Editing a minibinder against a Neorickettsia PAS domain protein

The target is a PAS domain-containing protein from Neorickettsia.

Target sequence: MEQNFVERRIMGQLCEYWKGIQGENRVPRKTDIDVDEIAHIMPYCVIVDANQDGGRIKYTLSYVGSKVKQFEESGIFHETFIQFVSSNTDTFQEYIDEVFQTKEPLTDSGEVVNGNQEEVKFRQCVLPLSKDGNEVSSVICAINCKIY

Starting minibinder: MRFRIRFDGGAVFLLRVNEERGSFTLRLLRAPDLDSPERRERAERRVEAFVRFWAFLFSPFSR

Predicted starting complex, target first:
């Protein structure tokens, strides 16, 4: 019961925390995140940093939570598909570029039915973070997948 | 491999993955609110980006 409650509300809890640390900033600062306060959320999170290199932006995963690692075992995507898509890393950035441009959260939810008729419900949000309170320099993403 | 992705809001997509070619296709199966070709194209681009972001998040090579 308590585990299901936490999983059901993870996205909302992170969004509320994110708003709570914003203060006067247009975009909350990454350094204002206190991981101890959200220790129950962090296993469901990833952090993607954006680094400017001349006219290019490089995205790196600087944190991957333990529950996110476990979702790989869910069978949603075959390993070969993941390898193919990951070799074109620049294309995934189109999804998070919206957050970098708008400075607003991006949320998606729904379900996936695989070939074995297993239903996987997903909920995710992507929240911008900054170094200076204004310019987006990274995102924190919470994602929860549950197989039924 | 085939996956049906249904978003809250009613849009339903079919994702087909061809493992031998290392490719995928997306098809919009249902979305009554996407009546124009422009809106359909925008929705397809967004879902493609979502799938690629998801693959990035779950990729063992990105860790």
């Amino acid at each position: 019961m308590e585990q299901n409650f936490v999983e059901r509300r993870i996205m909302g809890q992170l969004c509320e925390y994110w708003k709570g640390i914003q203060g006067e900033n247009r975009v909350p600062r990454k350094t204002d995140i206190d991981v101890d306060e959200i220790a129950h959320i962090m296993p469901y999170c990833v952090i993607v940093d954006a680094n400017q290199d001349g006219g290019r932006i490089k995205y790196t995963l600087s944190y991957v939570g333990s529950k996110v690692k476990q979702f790989e075992e869910s069978g949603i995507f075959h390993e070969t598909f993941i390898q193919f898509v990951s070799s074109n890393t620049d294309t995934f950035q189109e999804y998070i570029d919206e957050v970098f441009q708008t400075k607003e959260p991006l949320t998606d939810s729904g379900e996936v039915v695989n070939g074995n008729q297993e239903e996987v419900k997903f909920r995710q949000c992507v929240l911008p973070l900054s170094k200076d309170g204004n310019e987006v320099s990274s995102v924190i993403c919470a994602i929860n997948c549950k197989i039924y | 491999m085939r996956f049906r992705i249904r978003f809250d809001g009613g849009a339903v997509f079919l994702l087909r993955v061809n493992e031998e070619r290392g490719s995928f296709t997306l098809r919009l199966l249902r979305a009554p609110d996407l009546d124009s070709p422009e809106r359909r194209e925008r929705a397809e681009r967004r879902v493609e980006a979502f799938v690629r972001f998801w693959a990035f998040l779950f990729s063992p090579f990105s860790r």

Every structure and binding outcome here comes from computed models of the complex, and none is measured.

Problem: Is the binder's V47F variant expected to keep, gain or lose binding?

Solution: It is likely to lose a great deal. Val47, in the binder's helix, has no consistent contact with the target, yet with phenylalanine there the binder cannot be placed reliably. The contacts do not explain this, though a large ring may crowd the binder's own fold. The starting design remains the current lead.

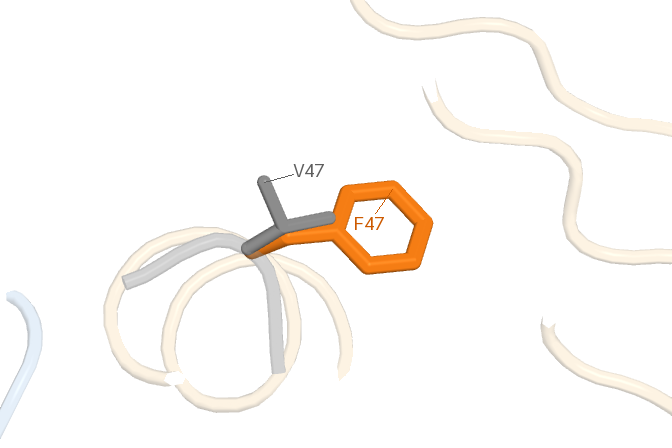
The V47F site, with no target residue near enough to draw; close-ups show the old side chain in gray, the new one in orange and any target residues in blue. Here and below, any dashes link polar atoms that lie close in one sampled model; the discussion ignores those that don't recur across predictions.

Problem: What is the verdict on D8Y: tighter, looser or the same binding?

Solution: Looser, by prediction. The binder's loop residue Asp8 makes two kinds of hydrogen bond to target Ser109, one of them between backbones. Tyrosine keeps that one and rests against target Ser109 and Gly110, but gives up the other. A salt bridge appears between binder Arg45 and target Glu94 without making up the difference. A small polar group seems better suited here, and Asp8 stays.

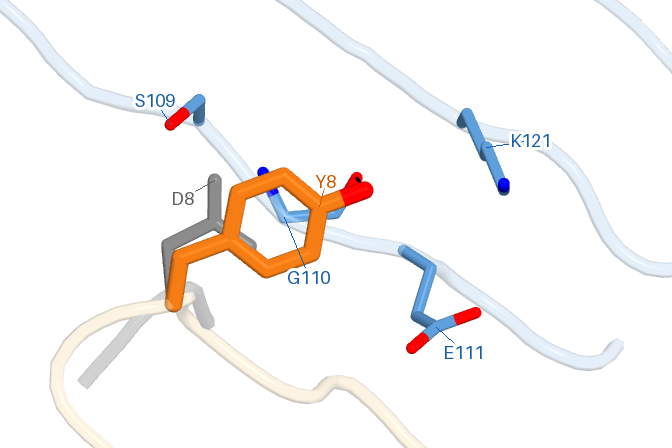
D8Y beside target Ser109, Gly110, Glu111 and Lys121.

Problem: What is the expected binding outcome of E19R?

Solution: Probably unchanged binding. Glu19, in a binder loop, only grazes target His78 and Thr80. The longer arginine lies against Thr80 and hydrogen bonds to target Gln83. Other contacts form elsewhere, while binder Phe58 loses touch with target Phe71. These shifts bring no net benefit, so the edit is left behind.

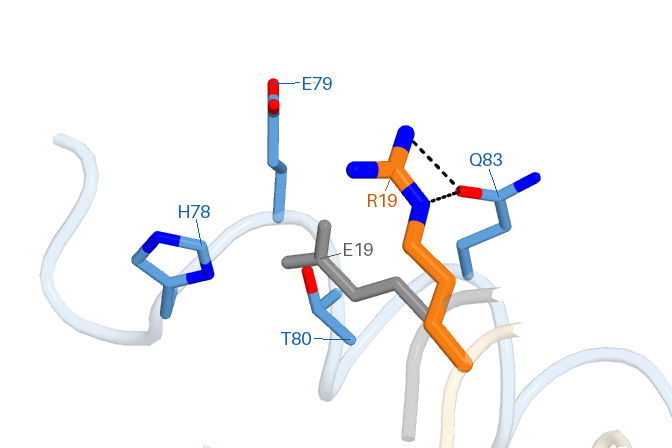
E19R with target His78, Glu79, Thr80 and Gln83.

Problem: Should we expect the L15I candidate to keep, gain or lose binding?

Solution: It is likely to keep it. Neither leucine nor isoleucine at this spot on the binder's second strand holds a steady contact with the target. Exchanging two greasy side chains of equal size plausibly changes little, and the current lead stands.

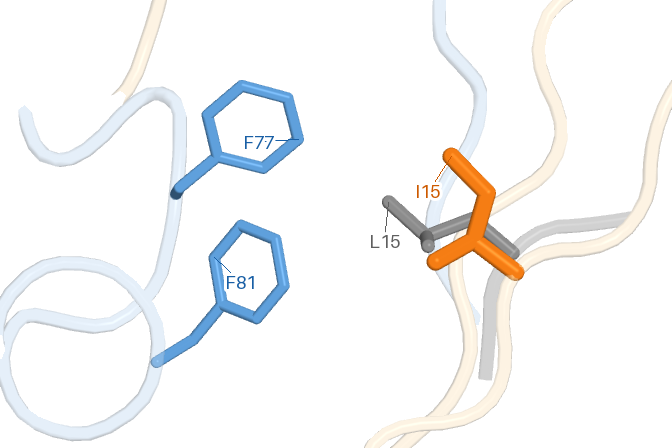
L15I near target Phe77 and Phe81.

Problem: Tighter, looser or the same for F56T+F58Y?

Solution: Much looser, the models predict. Both phenylalanines sit in the binder's helix, Phe56 against target Val48, Leu61 and Phe92, and Phe58 against target Val68 and Phe71. The candidate yields no trustworthy bound arrangement. Both edits bring a hydroxyl to oily surroundings, and threonine also removes a ring, so either could be responsible. Neither is kept.

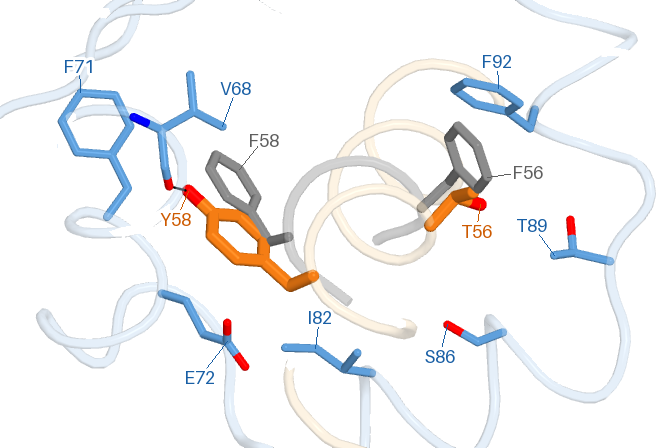
F56T+F58Y among target residues including Val68, Phe71, Ile82 and Phe92.

Problem: What is D8N+L57N expected to do to binding?

Solution: Probably diminish it sharply. In the current lead, loop residue Asp8 bonds to target Ser109, and helix residue Leu57 lightly brushes target Val46 and Ile143. With two asparagines, the binder's position becomes uncertain. A polar amide facing hydrophobic residues is a plausible cause, but its effect cannot be separated from the lost charge at binder position 8. The pair is dropped.

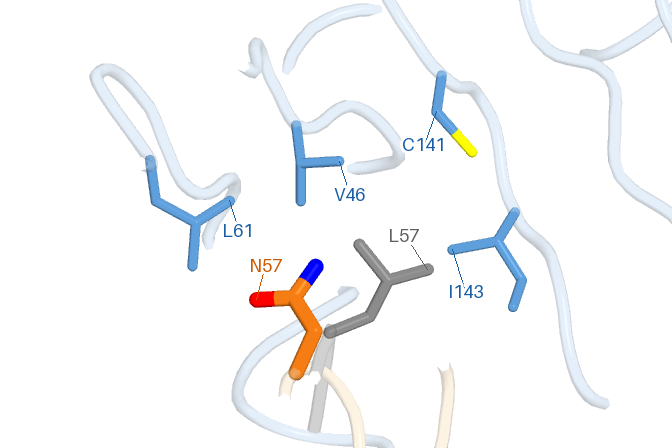
L57N, laid onto the earlier design's pose, with target Val46, Leu61, Cys141 and Ile143.

Problem: Is F53W expected to keep, gain or lose binding?

Solution: It is likely to gain. Phe53, in the binder's helix, meets target Tyr95, Ile96 and Cys141. Tryptophan holds all three and also reaches target Val48 and Phe92, suggesting that its double ring fills this hydrophobic pocket more fully. Next door, binder Arg52 trades its contact with target Phe92 for a hydrogen bond to Thr91. This candidate becomes the current lead.

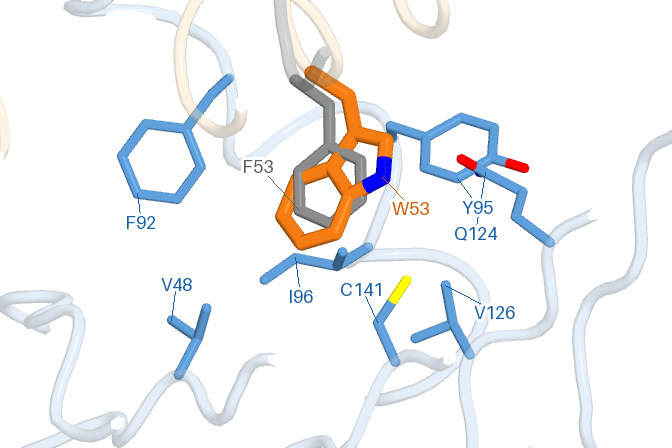
F53W among target residues including Val48, Phe92, Tyr95, Ile96 and Cys141.

Problem: Does F58M make binding tighter, looser or the same?

Solution: About the same, as modelled. In the current lead, helix residue Phe58 touches target Val68, Glu72 and Phe77. Methionine settles against target Phe71 and Phe77 instead. A flexible hydrophobic chain can apparently stand in for the ring, but it offers no advantage, so Phe58 stays.

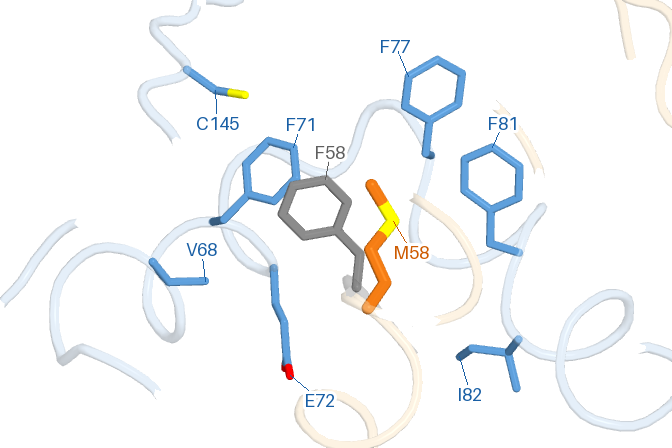
F58M with target residues including Val68, Phe71, Glu72 and Phe77.

Problem: What outcome should we expect from F3Y+I5S?

Solution: Probably much weaker binding. On the binder's first strand, Phe3 contacts target His78, Phe81, Val112 and Asn114, while Ile5 covers target Val112 and Phe122. In the candidate, Tyr3 shifts onto Val112 and Phe122, and Ser5 hardly reaches the target. The backbone hydrogen bonds from binder Arg4 and Arg6 to target Val113 and Glu111 disappear. The strand seems to slip from its pairing, though this candidate alone cannot assign the cause to either edit. The current lead stands.

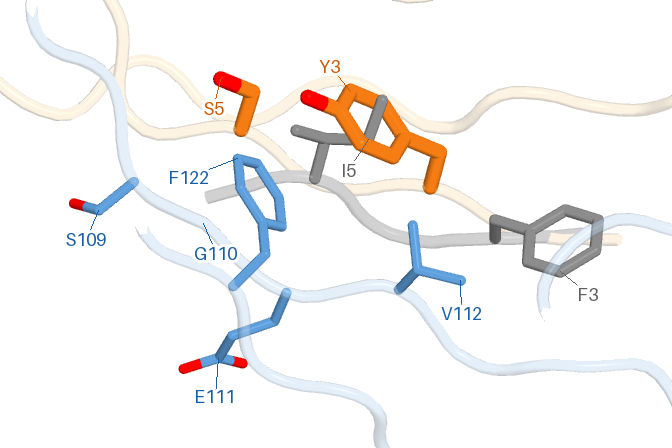
F3Y+I5S, with the old binder laid onto the new pose, beside target Ser109 to Val112 and Phe122.

Problem: Would R63Y be expected to keep, gain or lose binding?

Solution: It is likely to keep it. Arg63, the binder's last residue, forms a salt bridge with target Glu72, whereas tyrosine finds no lasting partner. A charge pair at a flexible chain end may be worth little, since water competes for both charges. The edit is not adopted.

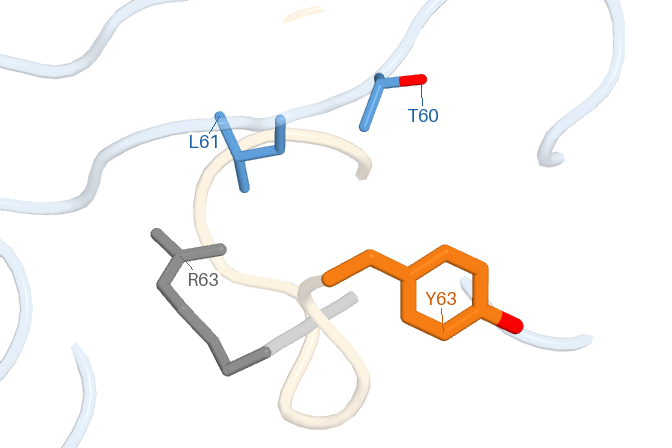
R63Y, with the old binder laid onto the new pose, near target Thr60 and Leu61.

Problem: What is the verdict on S23K+A49E: tighter, looser or the same?

Solution: Far looser, by prediction. Ser23, on the binder's third strand, skims target Phe84, and lysine makes no stable contact. Ala49, in the binder's helix, sits against target Glu94 and Tyr95. Glutamate keeps those neighbours but puts its negative charge close to that of Glu94. Repulsion is a reasonable suspect, although the lysine may contribute too. Both edits are discarded.

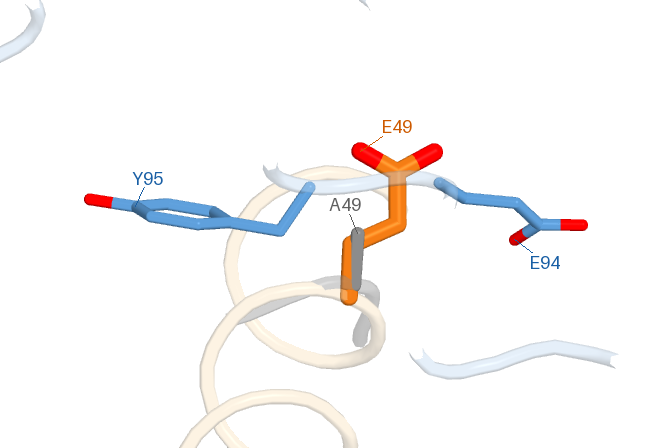
A49E beside target Glu94 and Tyr95.

Problem: What is the expected effect of P60A?

Solution: Probably little change in binding. The binder's loop residue Pro60 leans on target Glu72 and Ile82, while alanine touches target Leu61. Neighbouring binder Phe61 picks up target Val64 and Val68. The tail appears to exchange one set of contacts for a comparable one, and the current lead keeps its proline.

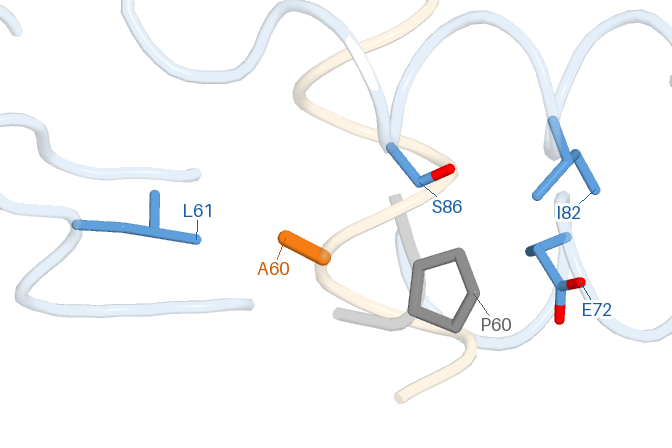
P60A with target Leu61, Glu72, Ile82 and Ser86.

Problem: Is the F3Y+G22R candidate expected to keep, gain or lose binding?

Solution: It is likely to gain. On the binder's first strand, Tyr3 retains phenylalanine's contacts with target Val112 and Asn114, meets Phe77 in place of Phe81, and hydrogen bonds to the backbone of target His78. On the third strand, Gly22 scarcely reaches target Phe84, whereas arginine lies against that ring. The new hydrogen bond, the added packing or both may help, and the two edits enter the current lead together. Since Tyr3 is accommodated here, suspicion for the F3Y+I5S result falls more on the serine.

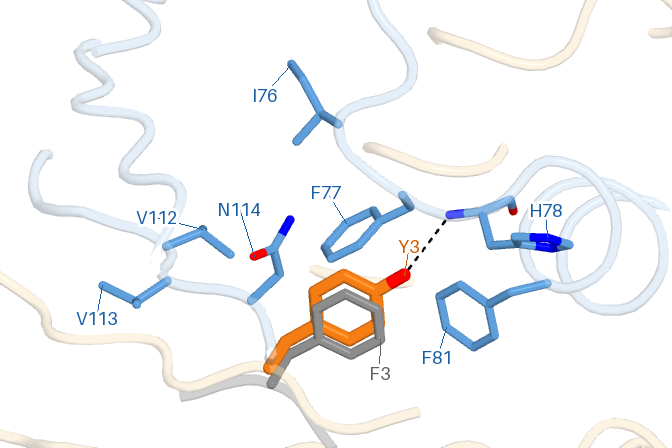
F3Y among target residues including Phe77, His78, Val112 and Asn114.

Problem: Tighter, looser or the same for F7R?

Solution: Much looser in the models. Phe7, on the binder's first strand, rests on target Asp108 and Phe122. Arginine forms a salt bridge with Asp108 but abandons Phe122. The charge pair seems a poor substitute for packing between aromatic rings, so Phe7 stays.

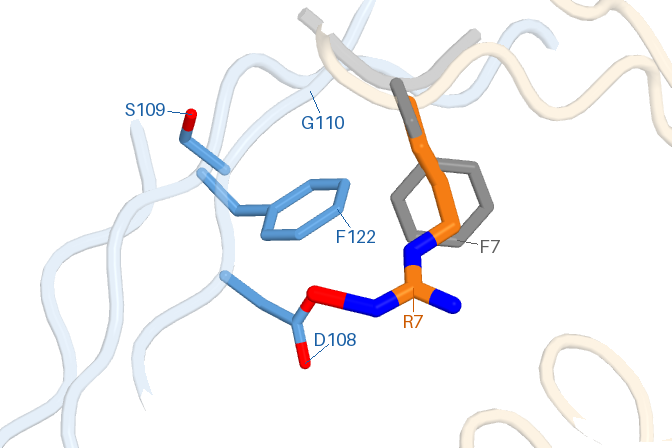
F7R with target Asp108, Ser109, Gly110 and Phe122.

Problem: What binding outcome is expected for W53I?

Solution: Probably a severe loss. From the binder's helix, Trp53 spans the pocket lined by target Val48, Phe92, Tyr95, Ile96 and Cys141. With isoleucine, no dependable complex emerges. Being hydrophobic is apparently not enough: phenylalanine serves and tryptophan does better, which points to a need for a broad ring. Trp53 is retained.

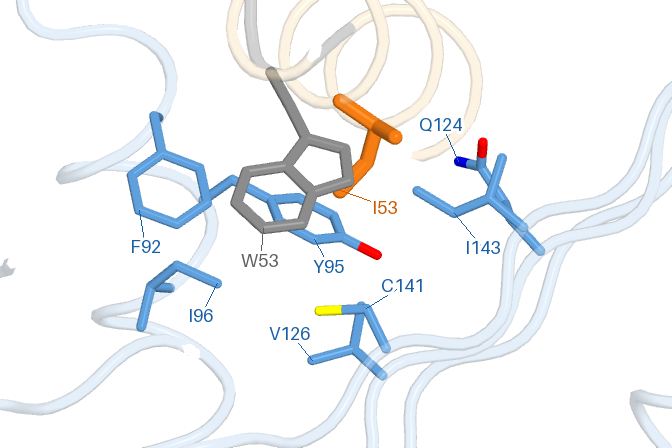
W53I among target residues including Phe92, Tyr95, Ile96 and Cys141.

Problem: Should R2H+E19R keep, gain or lose binding?

Solution: It is likely to keep it. Arg2, on the binder's first strand, shares a backbone hydrogen bond with target Gly115, which fades to a glancing contact with histidine. In the binder's loop, position 19 swaps a hydrogen bond to target His78 for packing against Thr80. Both positions seem tolerant, in line with the earlier result for E19R alone. Neither edit is carried forward.

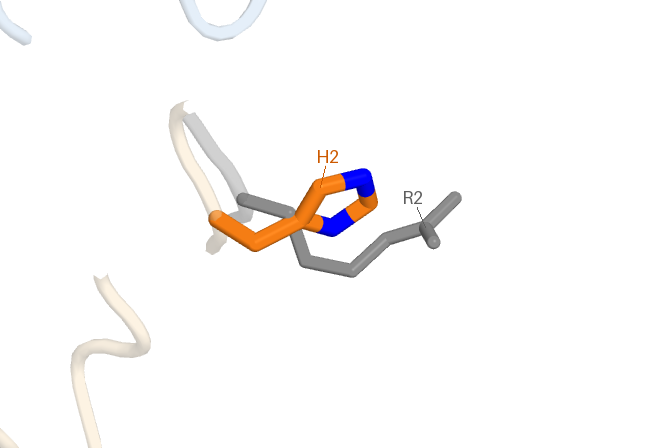
The R2H site, with no target residue near enough to draw.

Problem: Does F7T give tighter, looser or the same binding?

Solution: Far looser is the prediction. Threonine generally suits strands, but here it loses binder Phe7's contacts with target Asp108 and Phe122 and only brushes target Ser109 and Gly110. Two quite different replacements now lose Phe122 and fare badly, strengthening the case that this packing matters. The current lead stands.

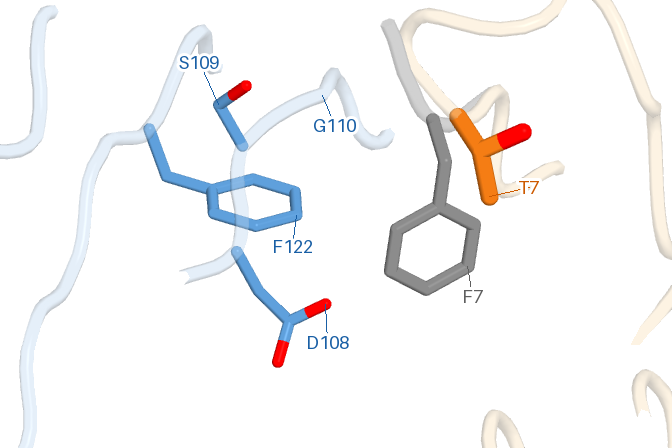
F7T with target Asp108, Ser109, Gly110 and Phe122.

Problem: What is G9S expected to do to binding?

Solution: Probably leave it unchanged. Neither glycine nor serine in this binder loop engages the target consistently, and the loop seems to have room for a small side chain. Gly9 stays.

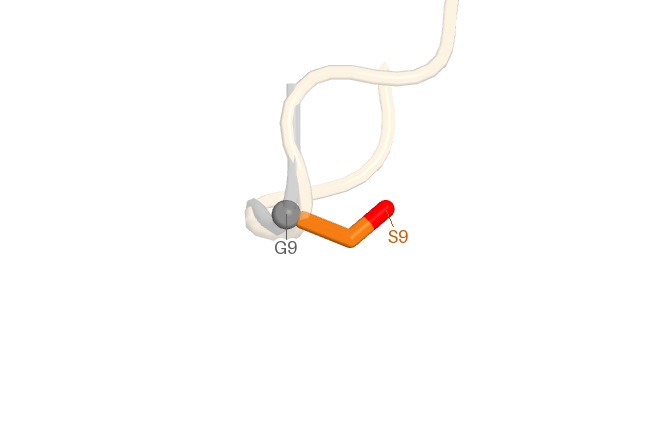
The G9S site, with no target residue within drawing range.

Problem: Is F50M expected to keep, gain or lose binding?

Solution: It is likely to gain. Phe50, in the binder's helix, contacts target Tyr95 and Phe122, while methionine contacts target Tyr95 and Asp108. Around it, binder Ile5 now reaches target Phe122, binder Val51 meets target Phe77, and binder Trp54 moves from target Cys145 to Val112. The slimmer, more flexible chain may let its neighbours settle more snugly. This candidate becomes the current lead.

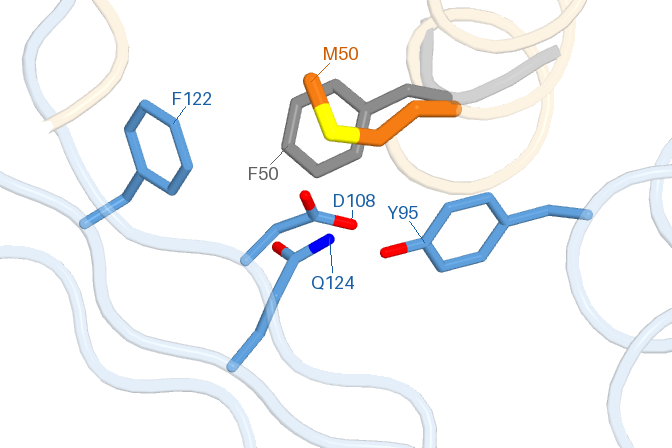
F50M with target Tyr95, Asp108, Phe122 and Gln124.

The best design overall carries F3Y+G22R+F50M+W53 in place of the starting Phe53, that is, the edits F3Y+G22R+F50M+F53W. It is predicted to bind far better than the starting design, and its interface is modelled with confidence.

Final minibinder: MRYRIRFDGGAVFLLRVNEERRSFTLRLLRAPDLDSPERRERAERRVEAMVRWWAFLFSPFSR

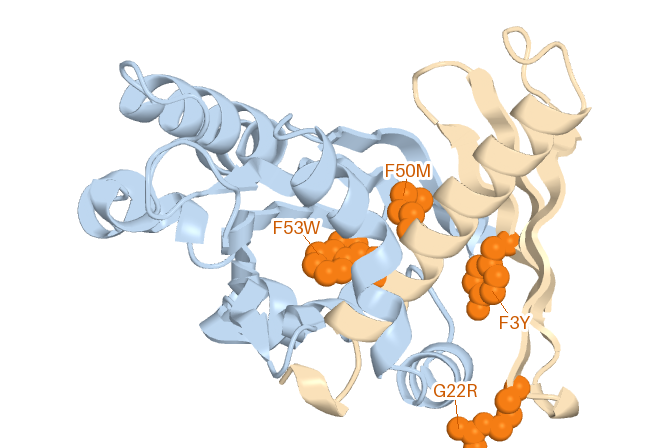
The whole final complex, with the target in pale blue, the binder in pale orange and the side chains that differ from the start as orange spheres.

So what does this target want? The predictions favor a binder strand paired with the target's own, with backbone hydrogen bonds from binder Arg4, Arg6 and loop residue Asp8 to target Val113, Glu111 and Ser109. Along that strand they favor hydrophobic side chains over target Val112 and Phe122, most clearly Phe7 and probably Ile5. Binder Tyr3, bonding to the backbone of target His78, and binder Arg22, lying on target Phe84, are favored as a pair.

On the binder's helix, the predictions favor tryptophan at position 53 for the pocket around target Phe92, Tyr95 and Ile96, and methionine over phenylalanine at 50. Positions 56 to 58 appear best left hydrophobic, and a negative charge at 49, beside target Glu94, looks risky, though both cautions rest on paired edits. Binder positions 2, 9, 15, 19, 60 and 63 tolerate the edits tried without benefiting. The clearest things to avoid, for predicted binding, are a bulky ring at binder position 47 and the loss of the ring at 7 or 53.